# Nanobody designs against a YARHG domain-containing protein

The starting design is a 116-residue nanobody that sits against a largely helical face of its target, a YARHG domain-containing protein from unclassified Deltaproteobacteria. All structures and binding outcomes here are computed; none comes from an experiment.

Target sequence: MHATWVSLLVWVLLIPEYWVPAVPGREDLGDFRVGKWASAGEFPTLAECEQFRATTIGITSAQGALDAAARFNSGMCLDKEEAQKYLSR

Starting nanobody: EVQLVESGGGLVQAGGSLRLFCAASGFTDNNAVMAWLRQAPGKRREWVALISSSGVTLYADSVKDRFTISRDNAKNTVSLQMNSLKPEDTAIYFCAREKNGEISLWGQGTQVTVSS

Numbering runs sequentially along each chain, without an antibody scheme. The nanobody's CDR2 surrounds target Phe52 and hydrogen-bonds to target Glu48, while CDR1 and CDR3 meet target Gln51 and Thr55. Framework residues Leu37 and Trp47 cover target Ile59. Every mutation is in the nanobody and is made on, and compared with, the working design, the best so far.

## Leu50Ile

Leu50 in CDR2 rests against target Phe52, Thr56 and Ile59. With isoleucine, the predicted effect is negative, and the mutation is dropped. The complex cannot be modelled reliably, so the cause is unclear; branching nearer the backbone may fit poorly among these neighbours.

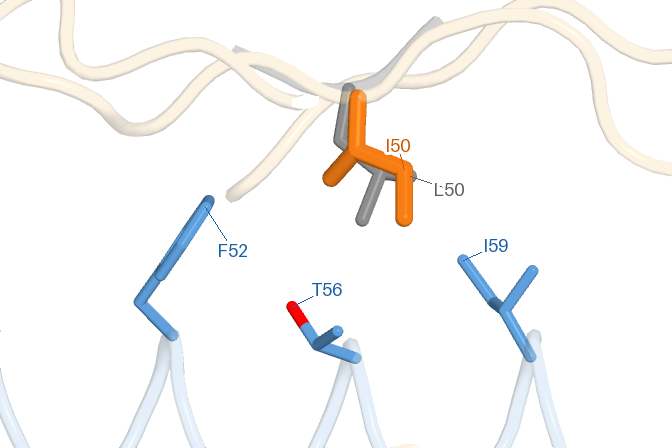
Leu50Ile beside target Phe52, Thr56 and Ile59, with the old side chain gray, the new one orange and target residues blue. Throughout, dashed lines are the polar contacts of just the one model drawn; the text counts only contacts that most of the models share.

## Ser54Ile and Gly101Asn

Ser54 in CDR2 touches target Pro44 and hydrogen-bonds to Glu48 through both backbone and side chain. Gly101 in CDR3 grazes target Ala54 and Thr55. The pair is predicted to diminish binding sharply and is discarded. No dependable pose emerges. Losing the serine hydroxyl is a plausible cause, but the mutations cannot be judged separately.

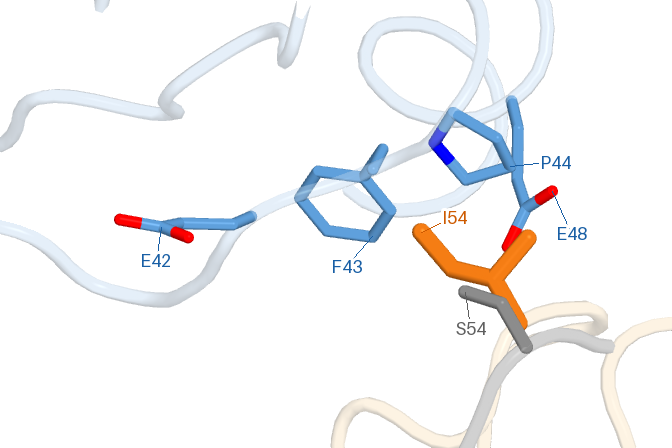
Ser54Ile, overlaid on the earlier design's pose, near target Phe43, Pro44 and Glu48.

## Ser52Arg and Leu58Ile

In CDR2, Ser52 hydrogen-bonds to target Glu48 and touches Phe52, while Leu58 meets target Phe52, Thr56 and Phe72. The modelled interface deteriorates severely, and neither mutation is kept. The nanobody's placement becomes uncertain. Arginine may be too long for the serine's space, though isoleucine could also contribute.

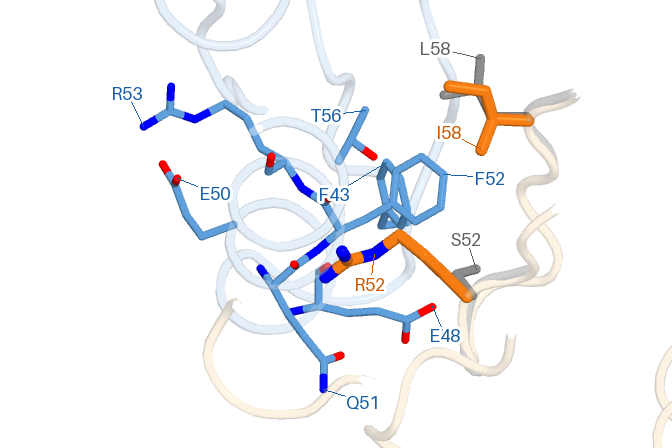
Ser52Arg and Leu58Ile, overlaid on the earlier pose, near target Glu48, Phe52 and Thr56.

## Leu50Phe and Gly101Ala

These mutations replace Leu50, which lies against target Phe52, Thr56 and Ile59, and Gly101, which skims target Ala54 and Thr55. The predicted effect is strongly negative, so the starting design stays. With no trustworthy pose, crowding by the new ring is only a guess.

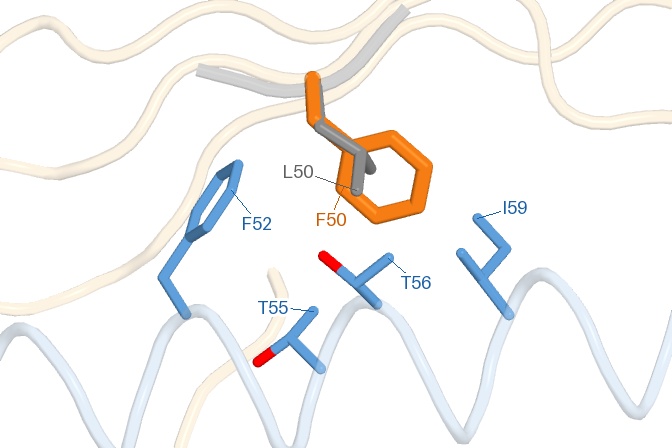
Leu50Phe, overlaid on the earlier pose, near target Phe52, Thr55, Thr56 and Ile59.

## Gly101Tyr

Gly101, lacking a side chain, hardly reaches target Ala54 and Thr55. Tyrosine is predicted to boost binding and enters the working design. It lies against target Gln51 and Ala54, probably covering helix surface that glycine leaves bare.

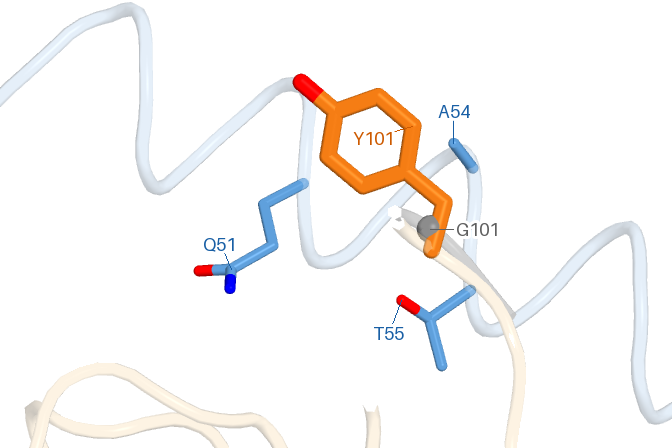
Gly101Tyr beside target Gln51, Ala54 and Thr55.

## Val56Met

Val56 in CDR2 contacts target Phe43 and Phe52. With methionine, the modelled interface deteriorates markedly, and valine stays. Methionine reaches target Gly41 and Phe43 but leaves Phe52. Nanobody Leu37 also loses target Ile59, and nanobody Ile103 loses target Thr55, suggesting that the longer side chain shifts the wider fit.

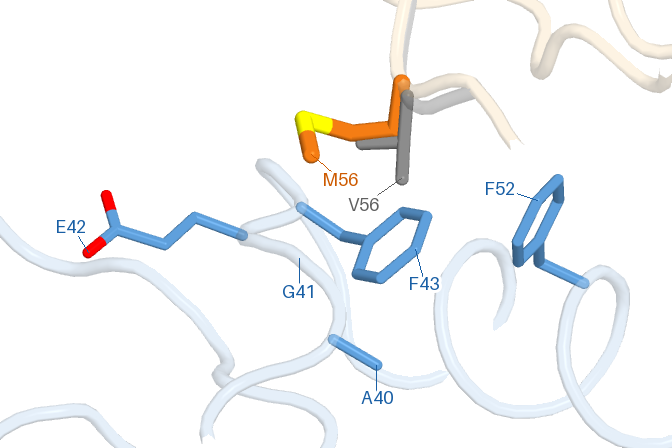
Val56Met beside target Gly41, Phe43 and Phe52.

## Thr57Met

Thr57 in CDR2 only brushes target Phe52. The predicted effect of methionine is neutral, and threonine is retained. Contact remains marginal, probably because this side chain points away from the target.

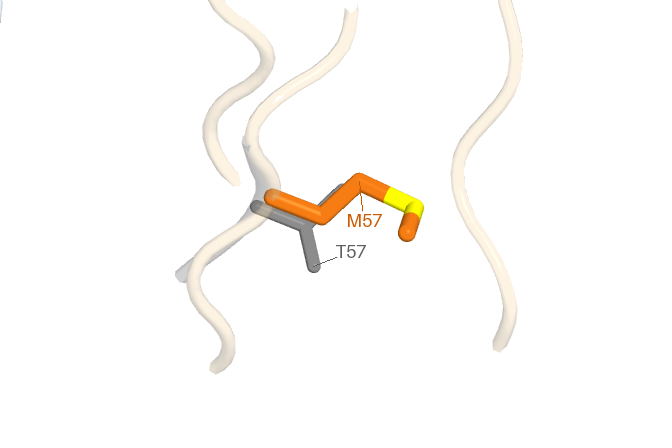
Thr57Met, with no target residue near enough to draw.

## Ser53Ala

Ser53 in CDR2 hydrogen-bonds to target Glu48. The modelled interface improves with alanine, which is carried forward. Alanine gives up the bond and scarcely contacts Glu48, so the contacts do not explain the gain. The hydroxyl may be redundant beside nanobody Ser52 and Ser54.

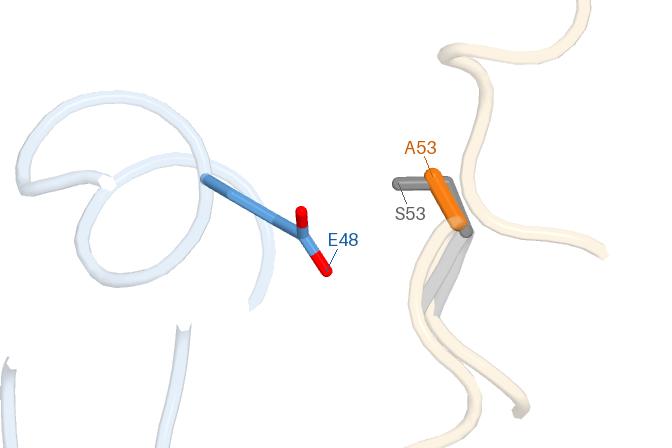
Ser53Ala beside target Glu48.

## Glu98Ser

Glu98 in CDR3 hydrogen-bonds to target Gln51 and lies against Gln51 and Thr55. Serine is predicted to diminish binding greatly and is rejected. It keeps only faint contact with target Thr55, and nanobody Leu37 loses target Ile59. Serine seems too short to replace glutamate's bond and packing.

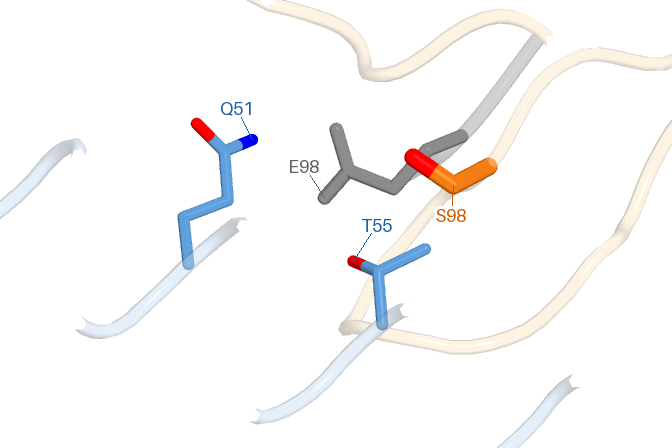
Glu98Ser beside target Gln51 and Thr55.

## Val33Arg

Val33 in CDR1 nestles among target Gln51, Phe52 and Thr55. For arginine the predicted effect is heavily negative, and valine remains. No credible pose results; a long, charged side chain probably cannot fit this central site.

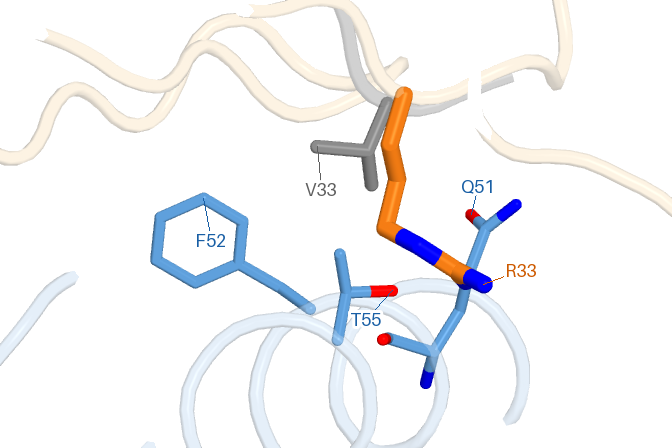
Val33Arg, overlaid on the earlier pose, near target Gln51, Phe52 and Thr55.

## Thr57Val

Thr57, at the fringe of target Phe52, becomes the similarly shaped valine. The modelled interface is essentially unchanged, and the working design stands. Valine makes the same glancing contact, suggesting that the hydroxyl matters little.

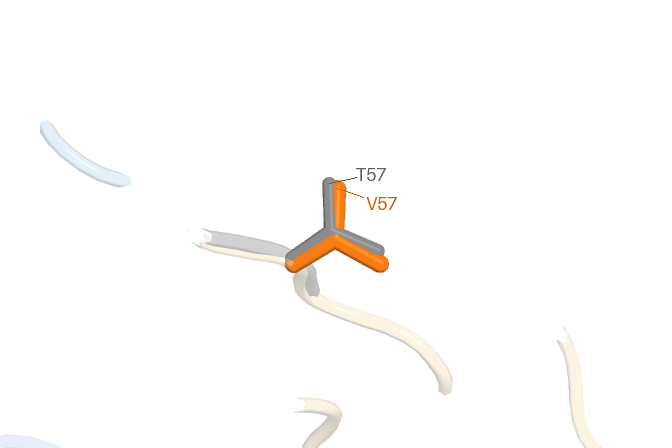
Thr57Val, with no target residue within drawing range.

## Leu58Val and Glu98Val

Leu58 contacts target Phe52, Thr56 and Phe72, while Glu98 bonds to target Gln51 and touches Thr55. Together the valines are predicted to diminish binding and are set aside. Val58 keeps both target phenylalanines but loses Thr56, and Val98 meets target Thr55 and Ile59. Nanobody Tyr101 gains target Thr55, while Leu37 loses target Ile59. As with Glu98Ser, the bond to target Gln51 disappears, a likely but unisolated cause.

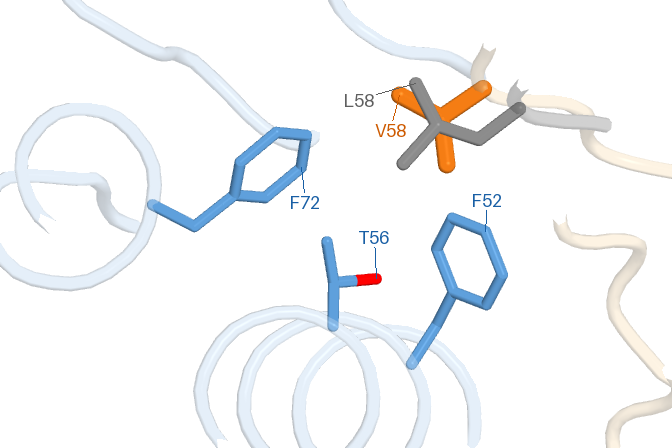
Leu58Val beside target Phe52, Thr56 and Phe72.

## Ala53Gly

Ala53 makes only slight contact with target Glu48. With glycine the predicted effect is negative, so alanine stays. The contact is just as slight and offers no explanation. Glycine's flexibility may loosen the loop that binds Glu48.

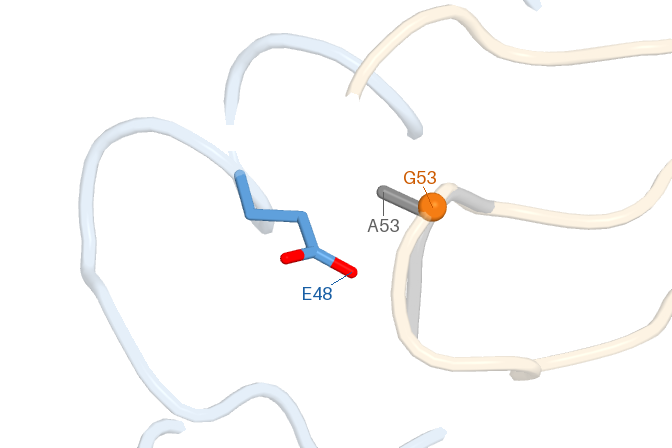
Ala53Gly beside target Glu48.

## Ser54Gly

Ser54 touches target Pro44 and bonds to Glu48 through backbone and hydroxyl. The modelled interface deteriorates steeply with glycine, which is not adopted. The backbone bond survives, but the hydroxyl bond and Pro44 contact vanish. Nanobody Val56 also loses a contact it has by now made with target Gly41. The serine side chain appears to anchor this loop.

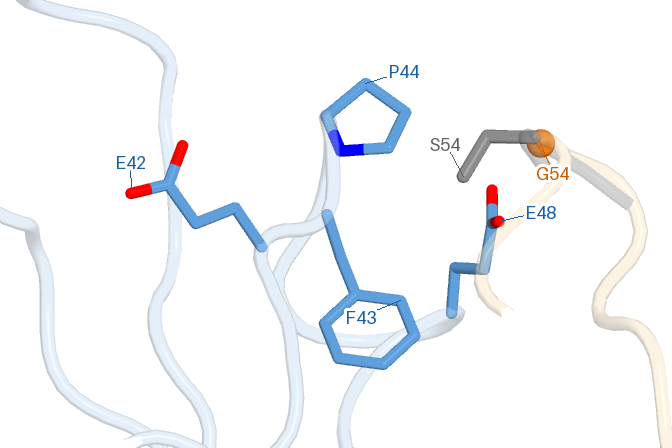
Ser54Gly beside target Phe43, Pro44 and Glu48.

## Leu50Ile and Leu58Val

Both leucines touch target Phe52 and Thr56, with Leu50 also reaching Ile59 and Leu58 reaching Phe72. The pair is predicted to boost binding, and both join the working design. Ile50 keeps leucine's partners, while Val58 releases target Thr56. Nanobody Ser52 gains target Phe43, and Leu37 loses target Ile59.

Each mutation appeared earlier in a less favorable design. The smaller valine may make room for isoleucine's branch, but Tyr101 and Ala53 have also arrived since Leu50Ile was tried alone, so neither mutation can take the credit.

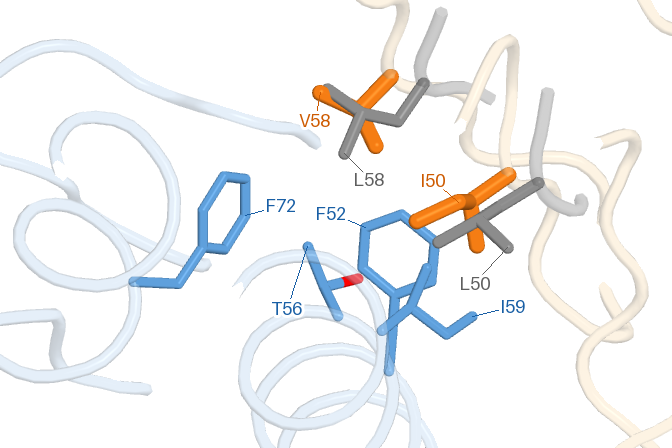
Leu50Ile and Leu58Val beside target Phe52, Thr56, Ile59 and Phe72.

## Tyr101Gln

Tyr101 lies along target Gln51 and Ala54. Glutamine leaves predicted binding about level, and tyrosine is kept. It contacts the same residues, suggesting that reach matters more here than an aromatic ring.

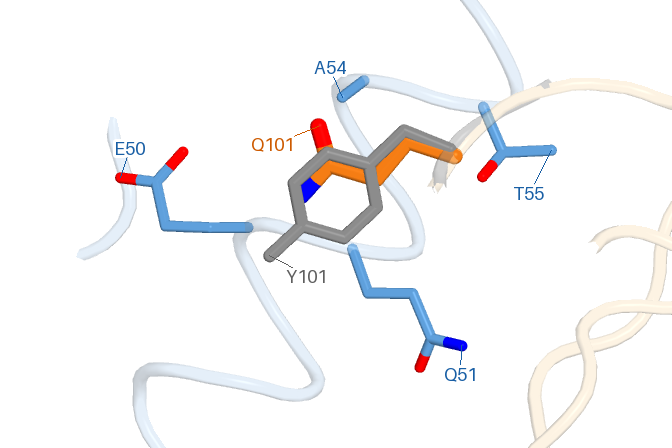
Tyr101Gln beside target Gln51, Ala54 and Thr55.

## Ala35Val

Ala35 in CDR1 sits just at the edge of target Ile59. The predicted effect of valine is strongly negative, and alanine stays. Valine presses against target Ile59, while nanobody Ser52 loses target Phe43. The added bulk may tilt the nanobody out of its fit.

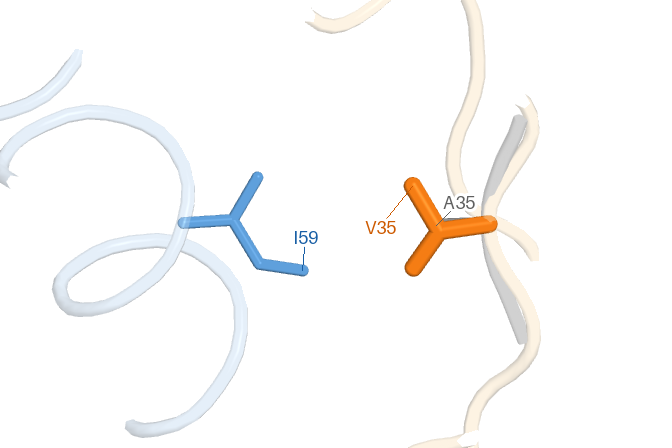
Ala35Val beside target Ile59.

## The final design

The best design carries Leu50Ile, Ser53Ala, Leu58Val and Gly101Tyr. Its interface is modelled with confidence, and its predicted binding is far better than the start's.

Final nanobody: EVQLVESGGGLVQAGGSLRLFCAASGFTDNNAVMAWLRQAPGKRREWVAIISASGVTVYADSVKDRFTISRDNAKNTVSLQMNSLKPEDTAIYFCAREKNYEISLWGQGTQVTVSS

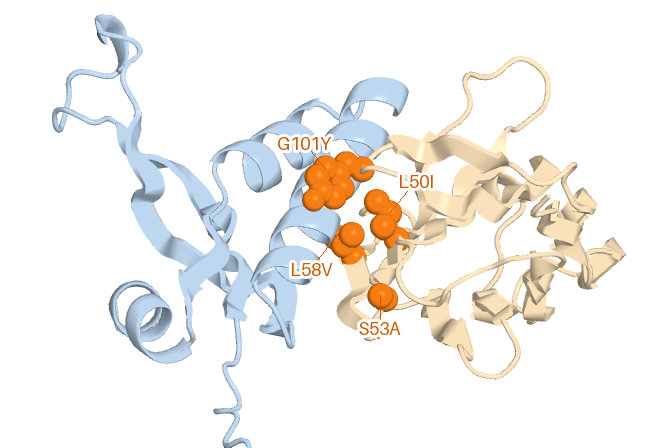
The whole final complex, with the target pale blue, the nanobody pale orange and side chains differing from the start as orange spheres.

## What this target wants from a binder

The predictions favor compact hydrophobic side chains around target Phe52, supplied by nanobody Val33, Ile50, Val56 and Val58. Positions 50 and 58 are best evaluated together. Nanobody Trp47 and Ile103, never varied, cover target Ile59, beside which position 35 does better as alanine than valine.

Polar contacts flank this core. Target Glu48 takes hydrogen bonds from nanobody Ser52 and Ser54, while position 53 fares better with alanine than serine or glycine. Target Gln51 bonds to nanobody Glu98 and the backbone of Asn31. Position 101 suits a side chain that reaches target Gln51 and Ala54, such as tyrosine or glutamine, and position 57 tolerates the substitutions tried.

The predictions disfavor larger side chains at nanobody positions 33, 35 and 56, glycine at 53 or 54, and losing Glu98. Designs containing Arg52 or Phe50 also fare poorly, although each carries a second mutation.